The target was the SpoOM protein of Marinoscillum furvescens, or possibly one domain of it. Its binding site consisted mostly of loops, supported by a few strand residues, and the binder was a helical miniprotein of 67 residues. All structures and binding outcomes described here were computed, not measured.

Target sequence: MGVINKLKNYVTGQGARVEMAFGNPEINGPEALQVTLTAEATDDVLYAEQVILQLRAIERSASSHVLYSDDLVLDKQVQLSPGQPSKWEQSVAIPPHIAGTFVGKHSSFHWEVRGRLEAAGIDPKSEWQKFFVNRIPTTEH

Starting binder: SKRERLLKALEKALEQFKDDEEARKEIEELIKRVKNGEPWQKVIKEAQGLSAELNNLAYQLYAEENQ

Here is the predicted structure of the unmutated complex.
Amino acid sequence: MGVINKLKNYVTGQGARVEMAFGNPEINGPEALQVTLTAEATDDVLYAEQVILQLRAIERSASSHVLYSDDLVLDKQVQLSPGQPSKWEQSVAIPPHIAGTFVGKHSSFHWEVRGRLEAAGIDPKSEWQKFFVNRIPTTEH
Amino acid sequence: SKRERLLKALEKALEQFKDDEEARKEIEELIKRVKNGEPWQKVIKEAQGLSAELNNLAYQLYAEENQ
């Protein structure tokens, strides 16, 4: 029973449900994004080596171009059990030298965040979720 | 220099939009204008609407000029 579920979850990435929520889905300048990540194992205990929040800024046109990406480690060596959701809260700094949300003549540029559990097999993860960044002033070096 | 930063950003945008013929042609023309000695102020005004990075660069360059 447990071995069959583990093998299925290993190749599907469905060993846990991972969800994201924002405290402030639209931010101004230097304001940090407030993120809540929740995860719960589906049908068997899941060991996650790391709990990761992925941040990216991506411009989409005929193709996609990632202009910025960063992984934030929220926790390490976490055991998840069915029926026992785990929760992480994080204030995420948005780099000031990267563009804010932009809709241009040929493309659109969005900030996105995703939660991911680093585990055996395919990692359980949330969908990429967009948030809006009002123009961030460039900081001089 | 501001001219060099603009040229570098336009060349990066050219690669970014390589699959969009209209955008590529517009960017190539702006690159030519910079290389032909046009003031960066004239070129960036037209470039800033083409991509997020060019828009952000315009903000930076104007802010630096007004210091």

The site centred on the target's loop from His97 to Ser107, with Glu59, Leu67, Phe109 and Arg135 nearby. In the starting model, the binder's first two helices met the Lys105 and His106 end of that loop, while its fourth helix lay against Ala99 and Phe102. Below, replaced residues always belong to the binder and their contact partners to the target. Each trial was compared with the working design, the best one so far.

## Trial 1: positions 55 and 56

With glutamine in place of Asn55 and methionine in place of Asn56, predicted affinity rose above that of the starting binder. In helix 4, Asn55 had touched Phe102 and hydrogen-bonded to Arg135; the longer glutamine bonded to the backbone of Gly100 instead. Position 56 exchanged a hydrogen bond to the His97 backbone for packing against Ile98 as well as Ala99, nonpolar partners suited to methionine. The binder's Leu50 also gained a backbone hydrogen bond to Ser107. Both replacements were kept, their separate contributions unknown.

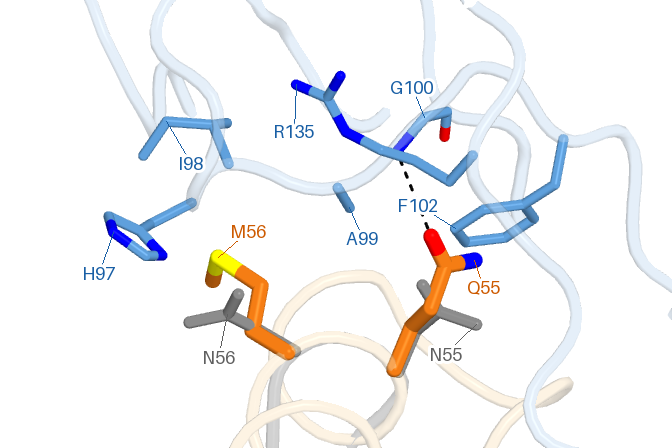
Gln55 and Met56 (orange) with the old asparagines (gray, laid onto the new pose) and the target's His97 to Gly100, Phe102 and Arg135 (blue). Throughout, dashed lines are the polar contacts of just the one model drawn; the text goes by what most predictions agree on, which may be fewer bonds.

## Trial 2: positions 23 and 51

With threonine in place of Ala23 and tyrosine in place of Ser51, recognition of the target was predicted to deteriorate sharply. Ala23, in helix 2, had rested against His106, and the loop residue Ser51 had grazed Glu59, Phe102 and Ser107. The variant could not be placed reliably on the target, perhaps because one or both sites lacked room. Neither replacement was kept.

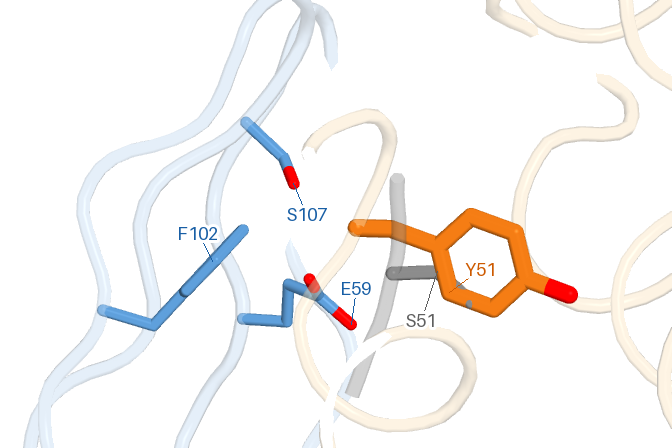
Tyrosine in place of Ser51, with the target's Glu59, Phe102 and Ser107.

## Trial 3: positions 48 and 55

The variant with phenylalanine in place of Gln48 and valine in place of Gln55 showed much poorer predicted binding. The glutamines had hydrogen-bonded to Thr138 and the Gly100 backbone, respectively, which neither new side chain could do. Without a dependable model of the complex, that explanation remained an inference. The pair was dropped.

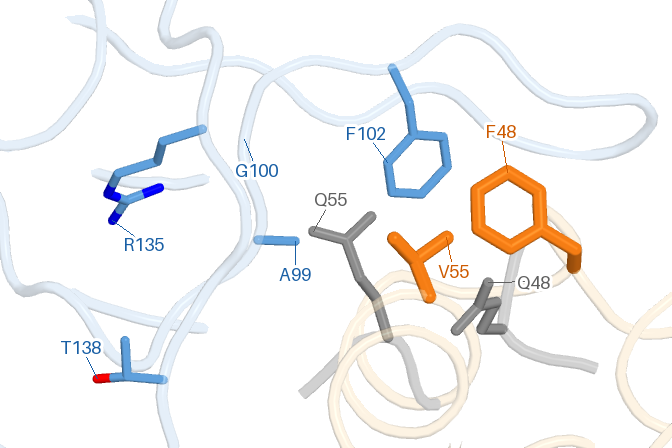
Phe48 and Val55, with the target's Ala99, Gly100, Phe102, Arg135 and Thr138.

## Trial 4: positions 23 and 51

With leucine in place of Ala23 and threonine in place of Ser51, affinity was expected to sink below the working design's. The binding arrangement again became uncertain. As in trial 2, both residues had grown, so crowding near His106 or Phe102 was plausible, though the two could not be told apart. Alanine and serine stayed.

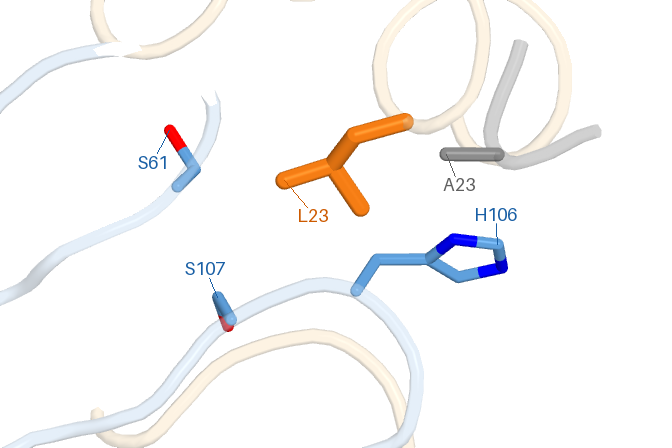
Leucine in place of Ala23, with the target's Ser61, His106 and Ser107.

## Trial 5: positions 51 and 62

With arginine in place of Ser51 and threonine in place of Tyr62, modelled recognition deteriorated. Arg51 formed a salt bridge with the target's Glu59, but the binder's Gln16 lost its hydrogen bond to that same residue. In helix 4, Thr62 retained none of the tyrosine's packing against Thr138 and His141. The new charge pair apparently did not repay these losses, and the variant was set aside.

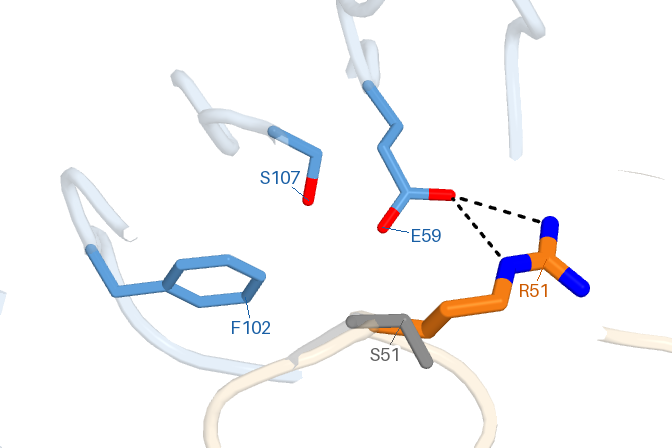
Arginine in place of Ser51, with the target's Glu59, Phe102 and Ser107.

## Trial 6: positions 17 and 66

The variant with lysine in place of Phe17 and aspartate in place of Asn66 showed far weaker computed binding. Phe17, in helix 1, had lain against Ser61, His106 and Ser107, while Asn66 had hydrogen-bonded to His141. No trustworthy complex emerged. A flexible, charged chain may have been a poor substitute for the flat ring, although Asp66 could also have contributed. Both were discarded.

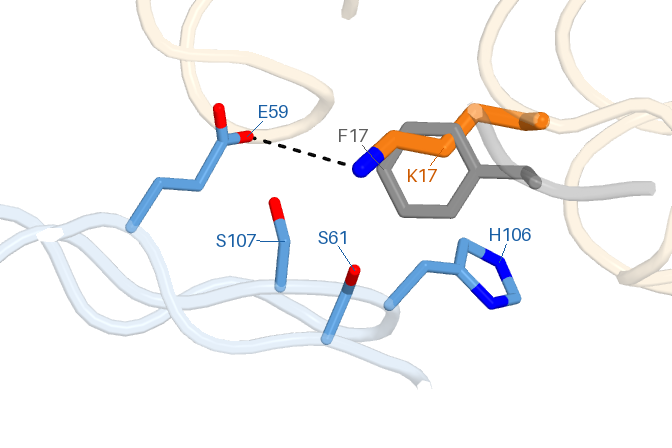
Lysine in place of Phe17, with the target's Glu59, Ser61, His106 and Ser107.

## Trial 7: positions 17 and 22

With arginine in place of Phe17 and lysine in place of Glu22, predicted affinity fell far below the working design's. Glu22, in helix 2, had touched His106 and formed a salt bridge with Lys105. The model gave no reliable placement, but losing the ring while adding positive charge near the target's lysine offered a likely reason. The working design stood.

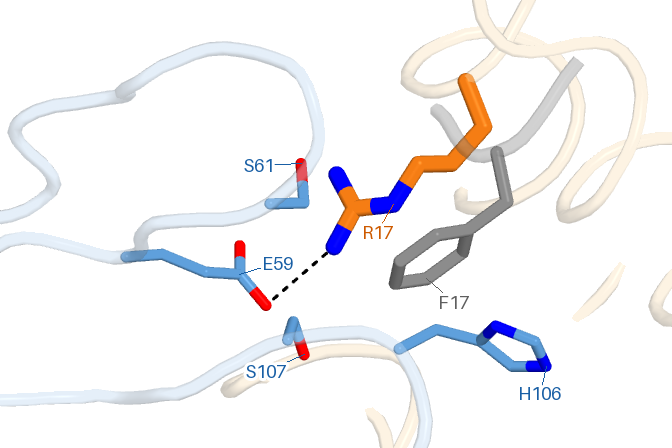
Arginine in place of Phe17, with the target's Glu59, Ser61, His106 and Ser107.

## Trial 8: position 52

With valine in place of Ala52, recognition was expected to worsen. This helix 4 alanine had nestled against Phe102 and Phe109 while its backbone hydrogen-bonded to the target's Glu59. Two extra methyl groups were enough to leave the binder's placement uncertain, suggesting a tight fit or a cost from valine's poorer helix-forming tendency. Alanine was retained.

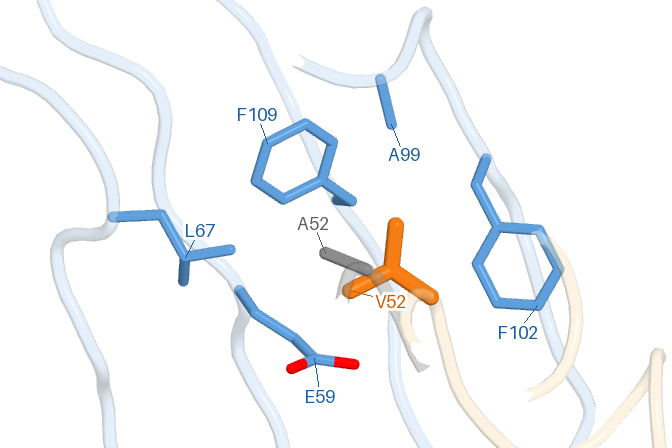
Valine in place of Ala52, with the target's Glu59, Leu67, Ala99, Phe102 and Phe109.

## Trial 9: positions 22 and 55

The variant with lysine in place of Glu22 and aspartate in place of Gln55 showed poorer predicted binding. Its contacts could not be assigned with confidence. Lysine reversed the charge facing Lys105, and aspartate lacked both glutamine's reach and its ability to donate a hydrogen bond to the Gly100 backbone. Either might have mattered, and neither was kept.

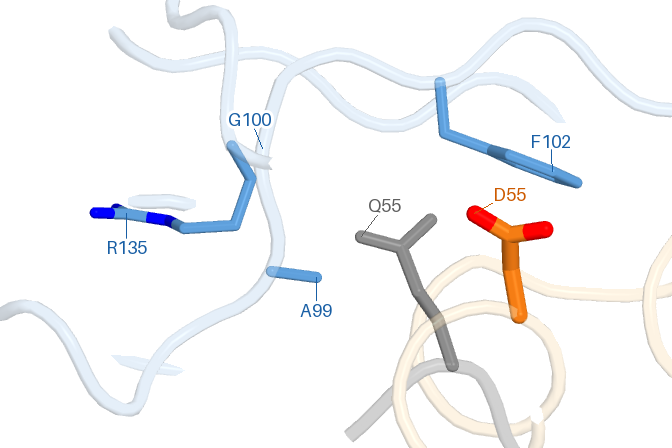
Aspartate in place of Gln55, with the target's Ala99, Gly100, Phe102 and Arg135.

## Trial 10: positions 26 and 45

With aspartate in place of Glu26 and asparagine in place of Lys45, computed affinity climbed above the working design's. The shorter acid in helix 2 preserved the salt bridge to Lys105 and the hydrogen bond to His106, but no longer packed against that histidine. The binder's Glu22 lost its firm contacts with both, and position 45, in helix 3, made no lasting contact before or after. The contacts did not explain the gain. Both replacements were carried forward.

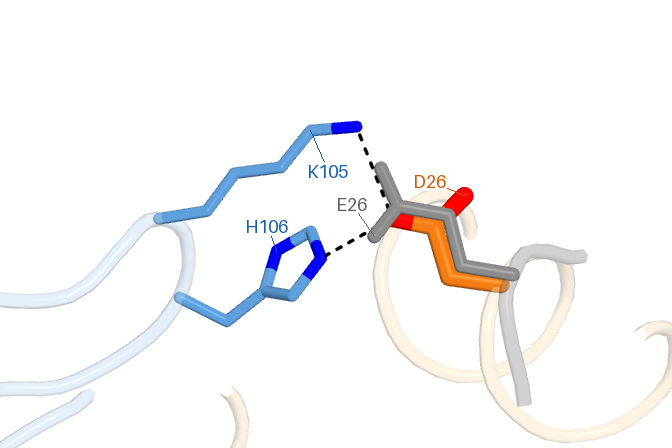
Aspartate in place of Glu26, with the target's Lys105 and His106.

## Trial 11: positions 49 and 56

With valine in place of Gly49 and glutamine in place of Met56, recognition was predicted to continue essentially unaltered. Val49, in the loop, only brushed Phe102 and Gly104. Gln56 kept methionine's packing against Ile98 and Ala99 and added a hydrogen bond to the Ala99 backbone. Meanwhile, the binder's Ala52 lost contact with Phe102, and its Tyr59 with Thr138. Gains and losses may have cancelled, and the working design stayed as it was.

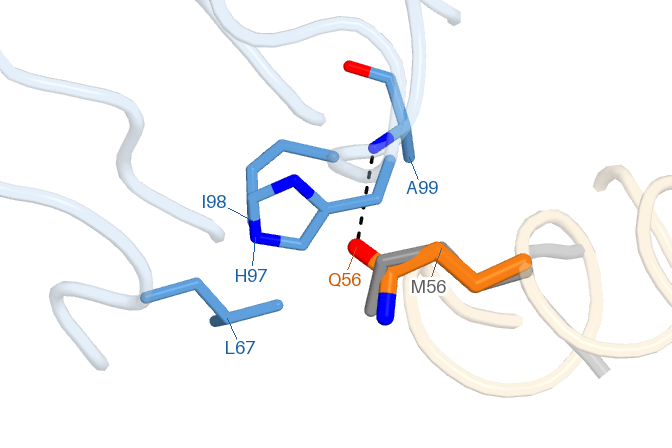
Glutamine in place of Met56, with the target's Leu67, His97, Ile98 and Ala99.

## Trial 12: position 59

The variant with leucine in place of Tyr59 showed better predicted binding. The tyrosine, in helix 4, had packed against Arg135 and Thr138; leucine touched only Arg135. Leucine favors helices and can lie along the nonpolar part of an arginine side chain, so a better fit may have outweighed the lost contact. Made alone, this replacement earned the credit and was kept.

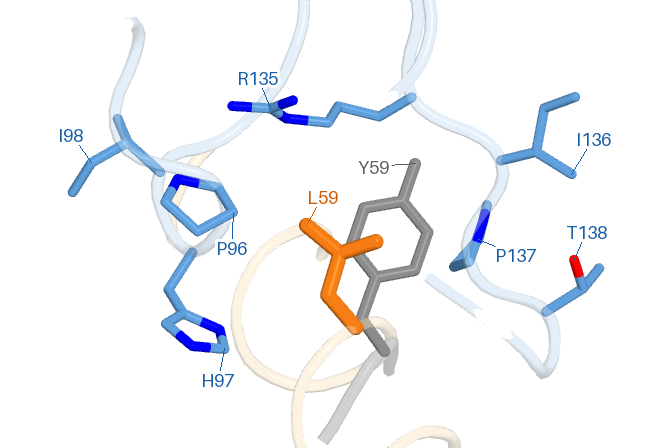
Leucine in place of Tyr59, with the target's Pro96 to Ile98 and Arg135 to Thr138.

## Trial 13: positions 48 and 49

With leucine in place of Gln48 and aspartate in place of Gly49, expected affinity rose above the working design's. Gln48 by then had no stable partner, whereas leucine settled against the nonpolar ring of Pro137. Asp49 packed against Phe102 and Gly104, which glycine had only skimmed, although the binder's Ala52 lost contact with Phe102. Closer packing by this binder loop probably helped, and both replacements joined the working design.

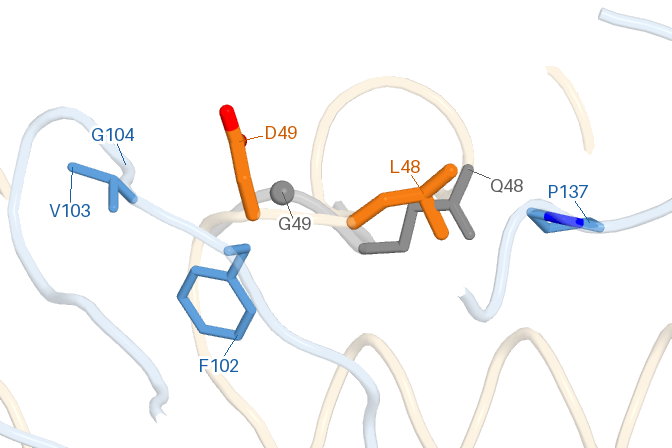
Leu48 and Asp49, with the target's Phe102, Val103, Gly104 and Pro137.

## Trial 14: positions 22 and 52

With leucine in place of Glu22 and methionine in place of Ala52, modelled recognition deteriorated severely. No dependable arrangement was found. Glu22 had been only lightly touching Lys105 and His106, while Ala52 sat against Phe109 and the target's Glu59. Given trial 8, crowding at position 52 seemed the likelier cause. The pair was dropped.

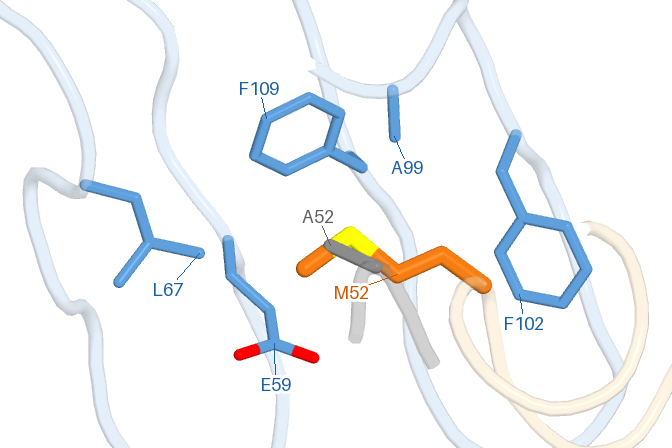
Methionine in place of Ala52, with the target's Glu59, Leu67, Ala99, Phe102 and Phe109.

## Trial 15: positions 48 and 50

The variant with valine in place of Leu48 and methionine in place of Leu50 showed about the same predicted binding. Val48 lost the packing against Pro137 and merely grazed Phe102, hinting that the proline contact was dispensable. Met50 retained the hydrogen bond to Ser107, which used the binder's backbone rather than its side chain. Neither replacement was adopted.

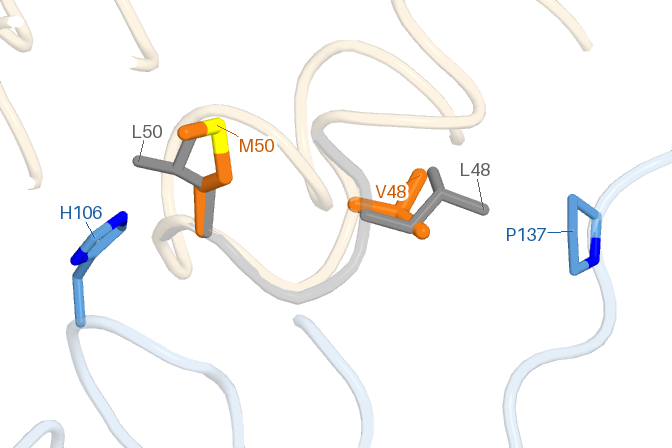
Val48 and Met50, with the target's His106 and Pro137.

## Trial 16: positions 22 and 56

With arginine in place of Glu22 and leucine in place of Met56, computed affinity sank far below the working design's. Met56 had spanned Leu67, Ile98 and Ala99, but the shorter, branched leucine reached only Ala99. Arg22 just brushed His106 and brought positive charge toward the Lys105 region. Lost packing, repulsion or both could have been responsible, and the variant was rejected.

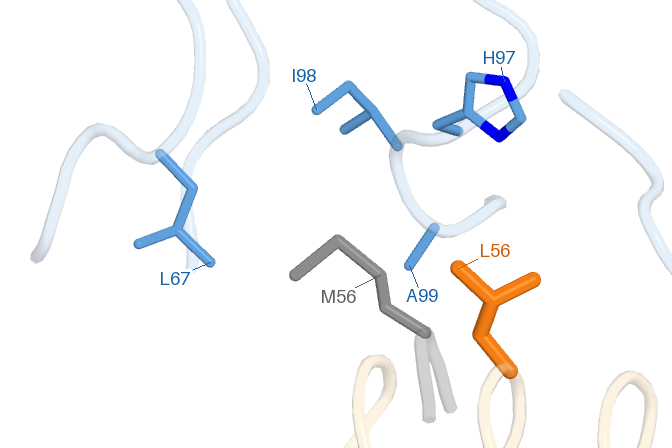
Leucine in place of Met56, with the target's Leu67, His97, Ile98 and Ala99.

## Trial 17: positions 52 and 62

With isoleucine in place of Ala52 and leucine in place of Tyr62, recognition was predicted to worsen greatly. The complex could not be modelled confidently. Tyr62 no longer had a steady target partner, so suspicion fell mainly on the added bulk beside Phe109, consistent with valine and methionine at position 52. Neither replacement was kept.

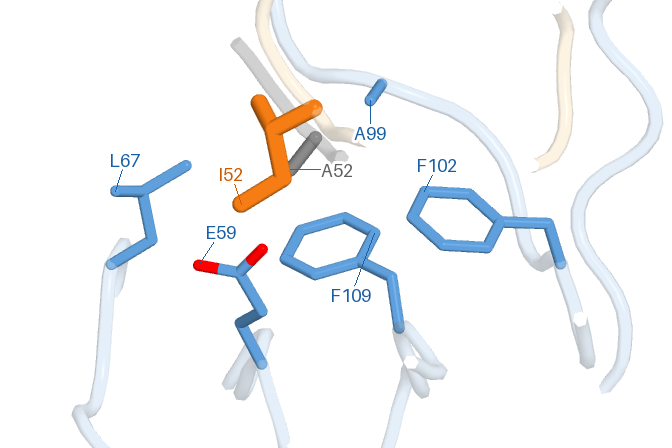
Isoleucine in place of Ala52, with the target's Glu59, Leu67, Ala99, Phe102 and Phe109.

## The design and its target

The best design overall came from trial 13 and carried Asp26, Asn45, Leu48, Asp49, Gln55, Met56 and Leu59. Its predicted binding was far better than the starting binder's, and its interface was modelled with confidence.

Final binder: SKRERLLKALEKALEQFKDDEEARKDIEELIKRVKNGEPWQKVINEALDLSAELQMLALQLYAEENQ

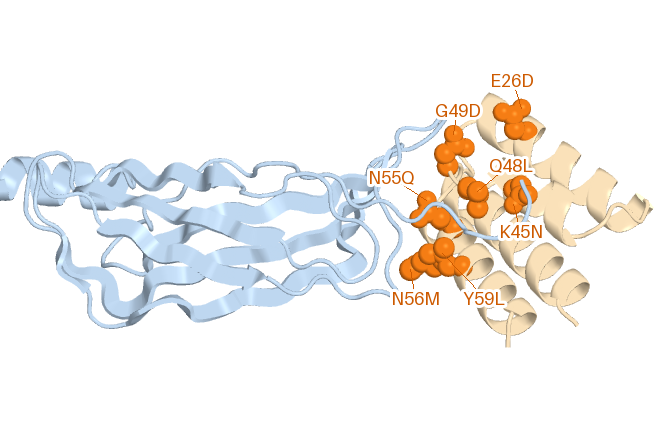
The whole final complex, with the target pale blue, the binder pale orange and side chains differing from the start as orange spheres.

At one end of the site, the predictions favored an aromatic ring at binder position 17 and a small residue at 23, both against the target's His106, with an acid at 26 paired with Lys105. The binder's Gln16 and the backbone of its Ala52 bonded to the target's Glu59, and the backbone at 50 to Ser107. Packing from positions 48 and 49 accompanied a gain, though position 48 also accepted valine.

Along helix 4, they favored alanine at 52 against Phe109, glutamine at 55 reaching the Gly100 backbone, a long unbranched side chain at 56 over Ile98 and Ala99, and leucine at 59 against Arg135. They argued most clearly against enlarging position 52. On the weaker evidence of paired replacements, they also discouraged larger residues at 23 and 51, positive charge at 17 or 22, and shorter side chains at 55 or 56.